Side-chain swaps in a minibinder against a Fis family regulator

The target is a Fis family transcriptional regulator from Burkholderiaceae, possibly a single domain of it: MLLPLPAAAVRNRSLKFHACLETVRRGFGQPQHLVELASLMYITWFLQRAGYGDLPLAQFHEAEQYMELANRRGAEKGTWLLDNEGYPSFECLLTLHDQQLSAAPAHAIVSAEDELMRFIDGDSPSPLPAMPA

The starting binder has 80 residues: PDEREILRELEREFMEQFREILAEATPDNRREVIRRLEDLVYDYMYRVEALLGRGSGGREALWYLLREVRLLIKLMFRPR

Modelled complex:
Amino acid sequence: MLLPLPAAAVRNRSLKFHACLETVRRGFGQPQHLVELASLMYITWFLQRAGYGDLPLAQFHEAEQYMELANRRGAEKGTWLLDNEGYPSFECLLTLHDQQLSAAPAHAIVSAEDELMRFIDGDSPSPLPAMPA
Amino acid sequence: PDEREILRELEREFMEQFREILAEATPDNRREVIRRLEDLVYDYMYRVEALLGRGSGGREALWYLLREVRLLIKLMFRPR
């Protein structure tokens, strides 16, 4: 039988990502904070593809665009921040992910993390499907 | 010597070197940059384990940091 994560584990993962976004918002962002948020974004997508959540695809693409701009800025200027419009975008992802952590069985979360690893090791520029024309 | 102070100094040195290597990154040298960042992570974790002892969760932390280095470089240089 496949059970959800224990409540304490859910709370710890949720706190990590929320603290990460707040750190970036307050101007203390570092490369690892942006990478954590990017990991969240893609894990959230993989879990939604597995049946957990119903956020429009366009919102995932918006978040990815904000993340790309932030990483380019970080690489060019050493400043690791989101554009102001990126914060509400990632707040939506955090809310969705909190719901996913409560609803998804542990094996689904492990599978989503495996999908992230495959993306990282692969040659694709994004795991998101293309927006419809 | 205060372990907390030594750890903060190690972290400061690590972050400074990390930023310096990232500043050199281009699409053409990304494989070399990944290698240099991974070497830095290995060295940092080795020094942290020397202070705190084995079994402090270092192997899992190392694996996580190495994954993040690869993801960071991938995201910085996504093809358009």

The site is mostly helical. It takes in target Q30 to I43, a stretch from E64 to W80, and E113 to I120 with the loop running on to P125. The binder's first helix lies against target Q30, P31 and W80, and its third crosses V35, S39 and I120. Binder K74 hydrogen-bonds to the target backbone, while binder R78 forms salt bridges with target E64 and E68.

All structures and effects here are computed, not measured, and real binding may differ. Each round changes the reference, meaning the best design so far, and is compared with it. Swaps always name binder residues.

Round 1 is M15->N + L51->V, and predicted affinity rises. M15 rests against target Q30, whereas the smaller, polar asparagine only grazes Q32. Position 51, in the second helix, has no steady target contact with either side chain. An amide may suit this glutamine-rich edge, but the contacts do not explain the gain. Both swaps enter the reference.

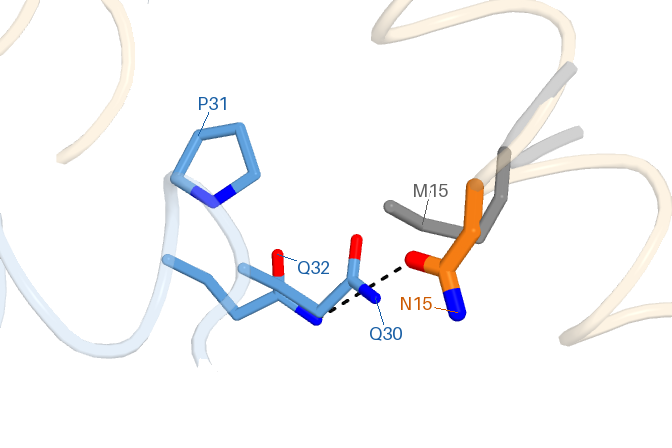
M15->N near target Q30, P31 and Q32, with the old side chain gray, the new one orange and target residues blue. The close-ups each come from a single predicted structure, whose polar contacts are dashed; a bond that most other predictions lack is treated as absent in the text.

Round 2, L22->Y + E68->I + L75->F, gives a much poorer predicted binder, with no reliable placement on the target. In the reference, L22 sits against target P31 and W80, binder E68 against V35, and L75 against Y42. Aromatic rings may be too bulky at the two leucine sites, though any of the three swaps could be responsible.

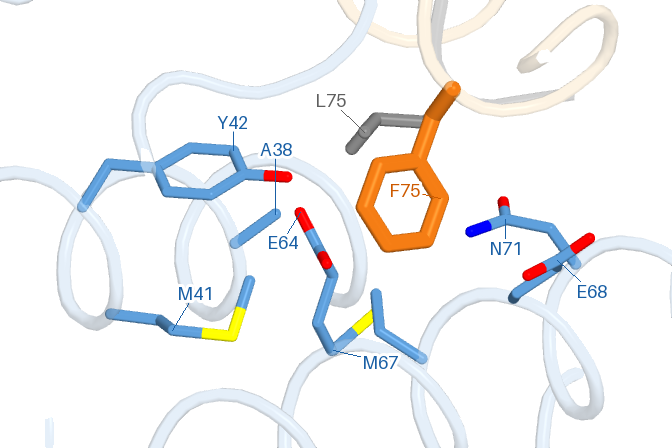
L75->F among target A38, Y42, E64 and N71.

Round 3 makes one swap, E68->D, and predicted affinity is much higher. Like the glutamate, the aspartate touches target V35 and lies near the negative charge of E36. The differences appear elsewhere: binder N15 meets target Q30, R19 meets P31, and Y64 hydrogen-bonds to E113. One less methylene plausibly lets the binder settle more comfortably. D68 is carried forward.

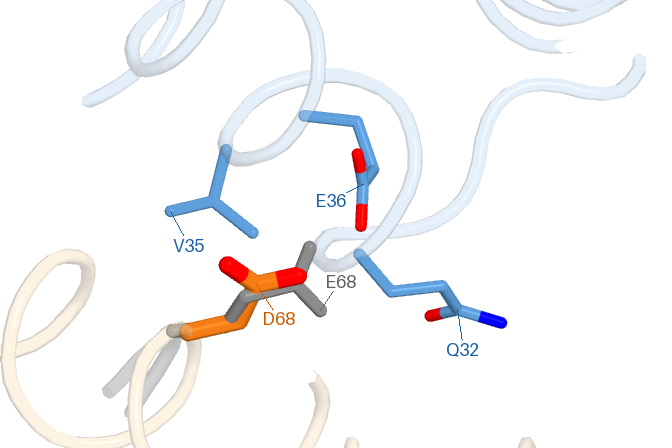
E68->D beside target Q32, V35 and E36.

Round 4 tries E11->F + D68->E, for a large predicted loss. Position 11 makes no steady target contact either way. The longer acid at 68 now presses against target E36 as well as V35, and hydrogen bonds from binder R19 to target Q30 and binder Y64 to target E113 disappear. Crowding of like charges would fit round 3, although F11 may contribute.

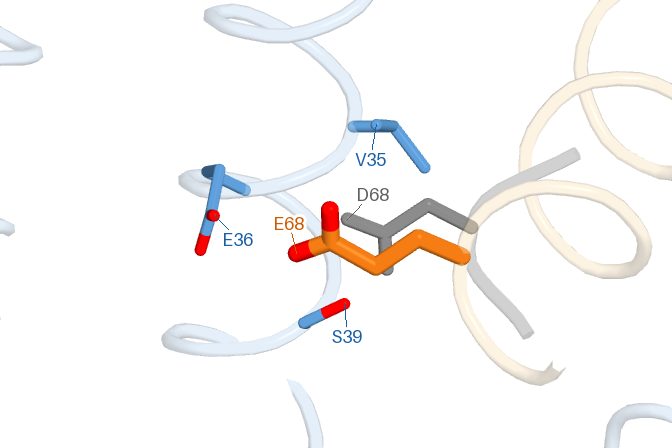
D68->E beside target V35, E36 and S39.

In round 5, Y64->K + L72->Y, predicted affinity falls sharply and the binder's position becomes uncertain. The pair removes the tyrosine that hydrogen-bonds to target E113 and puts a large ring where leucine meets target V35. Their effects cannot be separated here.

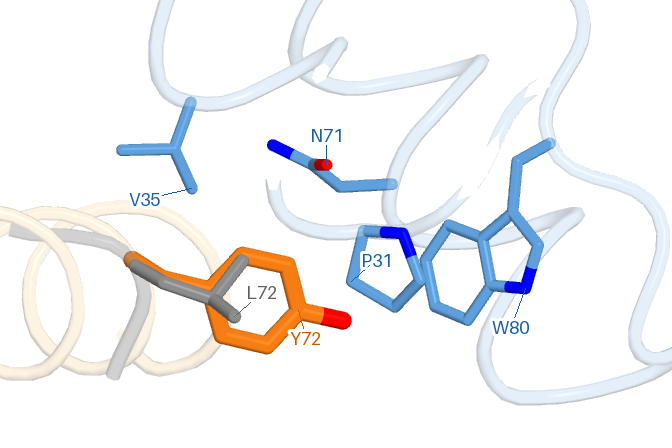
L72->Y near target P31, V35, N71 and W80.

Round 6, R19->H + R67->H + K74->Y, is predicted to diminish binding greatly, leaving no dependable model of the complex. In the reference, R19 hydrogen-bonds to target Q30, R67 lies across L116, M117 and I120, and K74 donates hydrogen bonds to the backbone of F119, G122 and S124. Rings probably cannot match the reach and flexibility of these basic side chains.

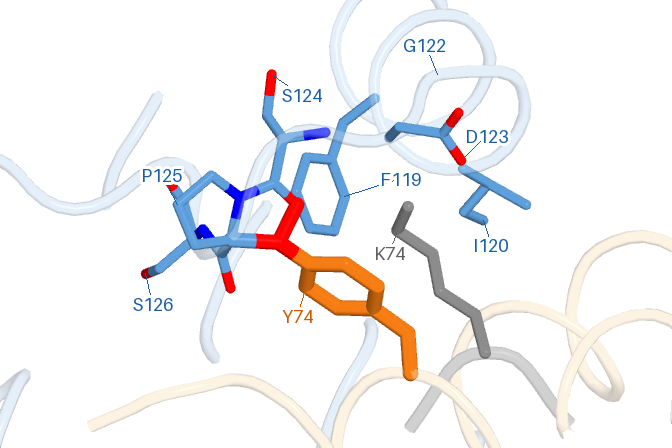
K74->Y by target F119, I120 and the G122 to S126 stretch.

Round 7 brings E60->R + R70->K + M76->L and yields a better predicted binder. Position 60 has no steady target contact before or after. Lysine at 70 keeps the contact with target I120 but gives up arginine's salt bridge to D121. Leucine at 76 rests on target N71, where methionine only brushed A75. That snugger contact may help, as may a more positive binder facing an acidic site, but no swap is isolated. All three join the reference.

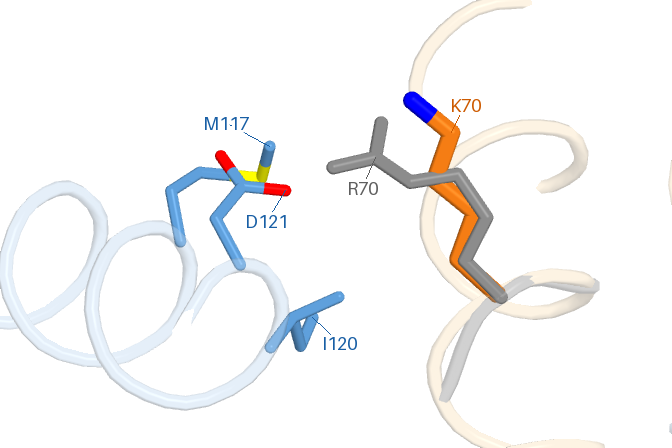
R70->K next to target M117, I120 and D121.

With E11->F + R19->I + L75->A in round 8, predicted affinity is far lower, and no convincing bound arrangement emerges. Isoleucine cannot make R19's hydrogen bond to target Q30, and alanine cuts back a leucine that lightly touches target A38, Y42 and N71. The replaced E11 has no steady partner on the target.

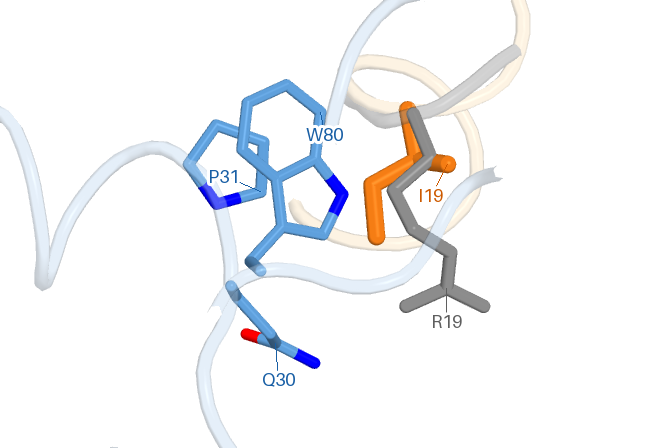
R19->I near target Q30, P31 and W80.

Round 9, E11->F + R19->I + G58->A, is a large predicted loss. F11 skims target Q32, and position 58 has no steady contact. I19 only grazes target Q30 and P31, without arginine's hydrogen bond, and binder N15 stops resting on Q30. The first helix seems to lose its hold on this polar edge.

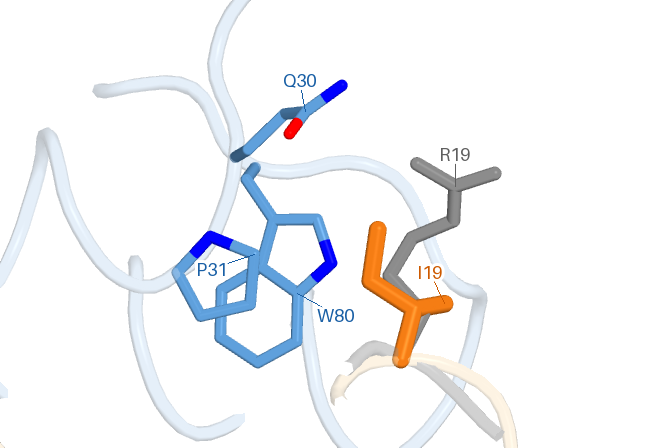
R19->I with target Q30, P31 and W80.

Round 10 combines E11->F + R19->I + R54->D, and predicted affinity drops steeply. Loop position 54 makes no steady target contact, and F11 again skims Q32. I19 does lie against target P31, but the bond to Q30 is absent. The two swaps shared with round 9 are the likeliest cause, though neither is tested alone.

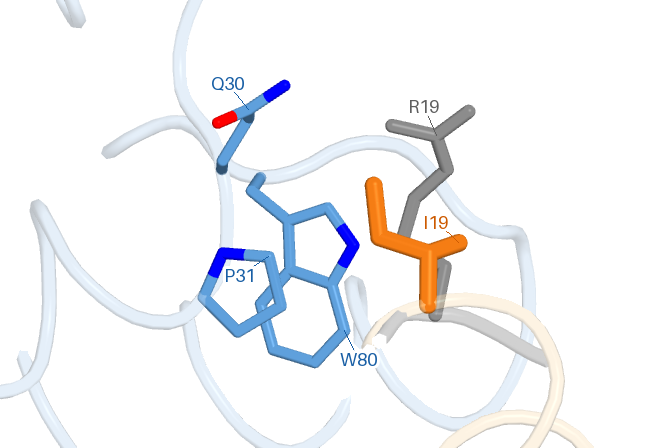
R19->I alongside target Q30, P31 and W80.

Round 11 is F18->A alone, a much poorer predicted binder. The phenylalanine ring lies on target P31, which alanine fails to reach. Binder N15 loses its contacts with target Q30 and Q32, and R19 its hydrogen bond to Q30. Binder L72 now meets P31 and K70 pairs with target D121, without making up the difference. The ring appears to hold its polar neighbours in position.

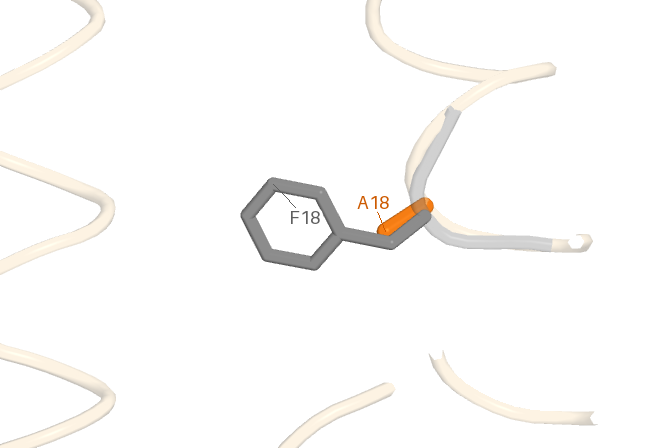
F18->A with the old binder laid onto the new pose, where no target residue is close enough to be drawn.

For round 12, E3->V + R19->I + L75->A, predicted affinity is much lower and the placement unreliable. E3 has no steady target contact. The other two swaps recur from round 8, so a heavy predicted loss can arise with them even when E11 is intact.

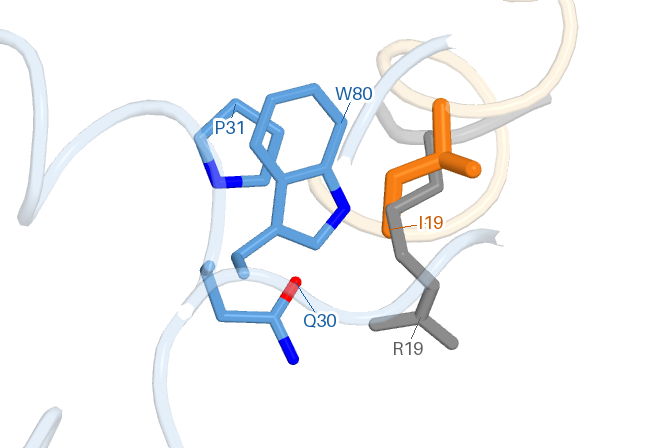
R19->I shown with target Q30, P31 and W80.

Round 13 takes Y64->K by itself, and predicted affinity falls a long way. The tyrosine at this stage only brushes target R13 and E113. Lysine forms a salt bridge with target E36, but binder R19 loses its hydrogen bond to Q30 and L71 its contact with F119. The new pairing may draw the binder out of a better position. This swap would also be enough to account for round 5, although the reference has since changed.

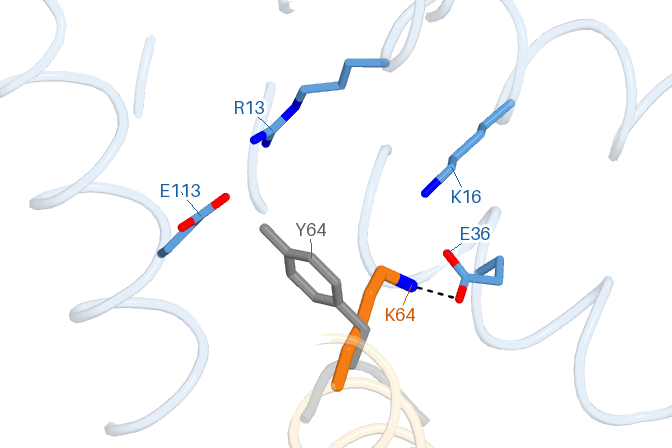
Y64->K among target R13, K16, E36 and E113.

Round 14, F14->I + R67->K + L76->W, is predicted to diminish binding severely, and the complex is no longer modelled with confidence. In the reference, F14 grazes target Q32 and L76 rests on N71. R67 forms a salt bridge with target E113 while lying along L116, M117 and I120. Lysine keeps the charge but lacks the broad guanidinium group, and tryptophan adds considerable bulk, so either could matter.

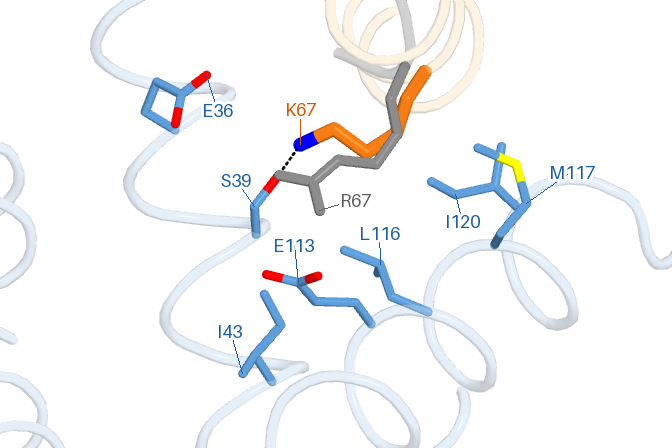
R67->K near target E113, L116, M117 and I120.

In round 15, L75->A alone brings a large predicted loss, with no trustworthy bound position. The leucine's light contacts with target A38, Y42 and N71 hardly suggest such an effect. It may fill space between the two proteins or steady the end of the binder's third helix. This swap alone could explain rounds 8 and 12.

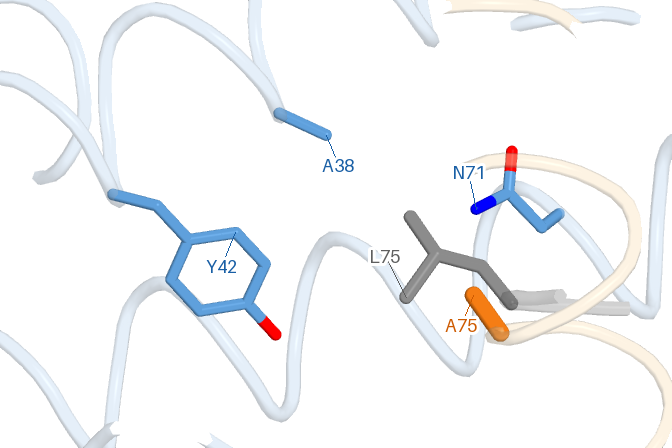
L75->A facing target A38, Y42 and N71.

Round 16 pairs R19->I + L75->A and gives a far poorer predicted binder, again without a secure placement. Both the arginine that bonds to target Q30 and the leucine near Y42 are gone. Since L75->A does comparable harm alone, this says little about position 19.

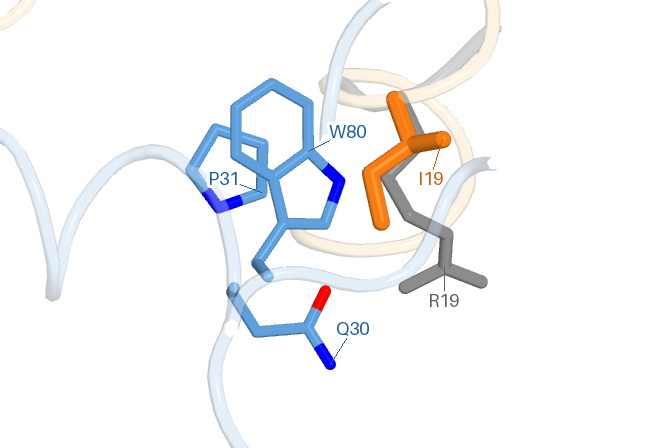
R19->I near target Q30, P31 and W80, with the variant laid onto the earlier design's pose.

With R19->G + Y64->H + L71->F in round 17, predicted affinity falls heavily. Neither G19 nor H64 holds a steady target contact. F71 keeps the leucine's partners, target V35, S39, F119 and I120, and adds A38, Y42 and L116. However, binder R67 loses target L116, K70 loses I120, and R78 no longer rests against E64. The ring may prop the helix away from the surface, though the other swaps could also be to blame.

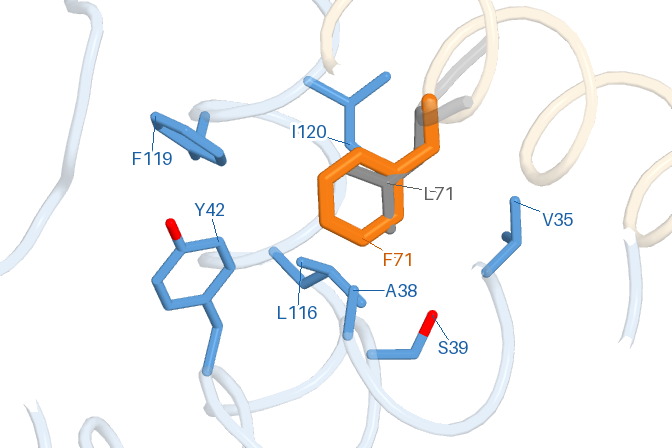
L71->F among target V35, S39, Y42, F119 and I120.

Round 18, R19->A + L71->E + R78->L, leaves predicted affinity far lower and the bound arrangement unresolved. It removes the bond to target Q30, puts a charge into the largely nonpolar patch of V35, F119 and I120, and takes away the arginine that pairs with target E64 and E68. Each is a plausible cost.

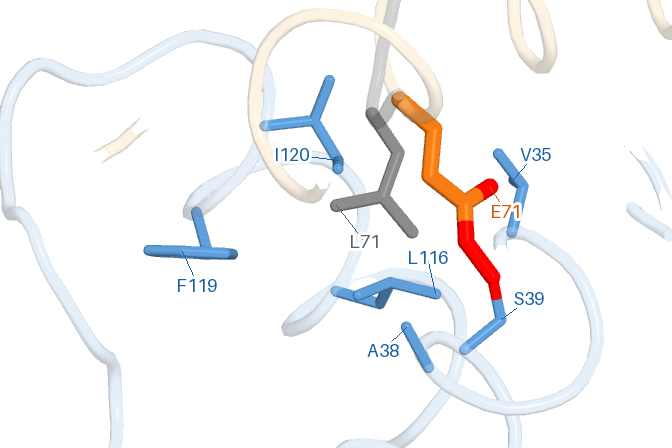
L71->E near target V35, S39, F119 and I120.

The best design overall is the round 7 reference, which carries M15->N + L51->V + E60->R + E68->D + R70->K + M76->L. Its predicted affinity is much higher than that of the start, and its interface is modelled with confidence: PDEREILRELEREFNEQFREILAEATPDNRREVIRRLEDLVYDYMYRVEAVLGRGSGGRRALWYLLRDVKLLIKLLFRPR

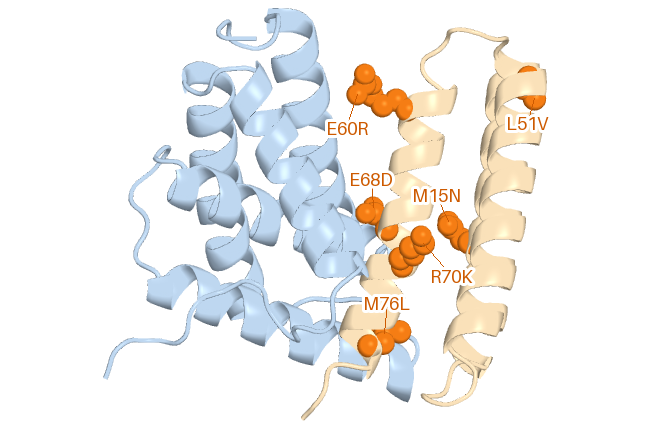
The whole final complex, with the target pale blue, the binder pale orange and side chains that differ from the start as orange spheres.

For this target, the predictions favor a nonpolar centre with polar contacts around it. Binder L71 and L72 cover target V35, with L71 extending to F119 and I120, while F18 and L22 cover P31. Single swaps give the firmest guidance: keep the aromatic ring at 18, leucine rather than alanine at 75, tyrosine rather than lysine at 64, and aspartate rather than glutamate at 68, beside target E36.

At the edges, the favored design uses N15 and R19 to hydrogen-bond with target Q32 and Q30. It has long basic side chains at 67 for target E113, at 74 for the backbone from F119 to S124, and at 78 for target E64 and E68. These positions change only in combinations, so their individual worth is less certain.

The predictions argue against shrinking F18 or L75 and, more tentatively, against replacing R19, putting a charge at 71, or exchanging interface leucines for aromatic rings. An added salt bridge or a broader contact is also best avoided when it comes at the expense of the surrounding fit.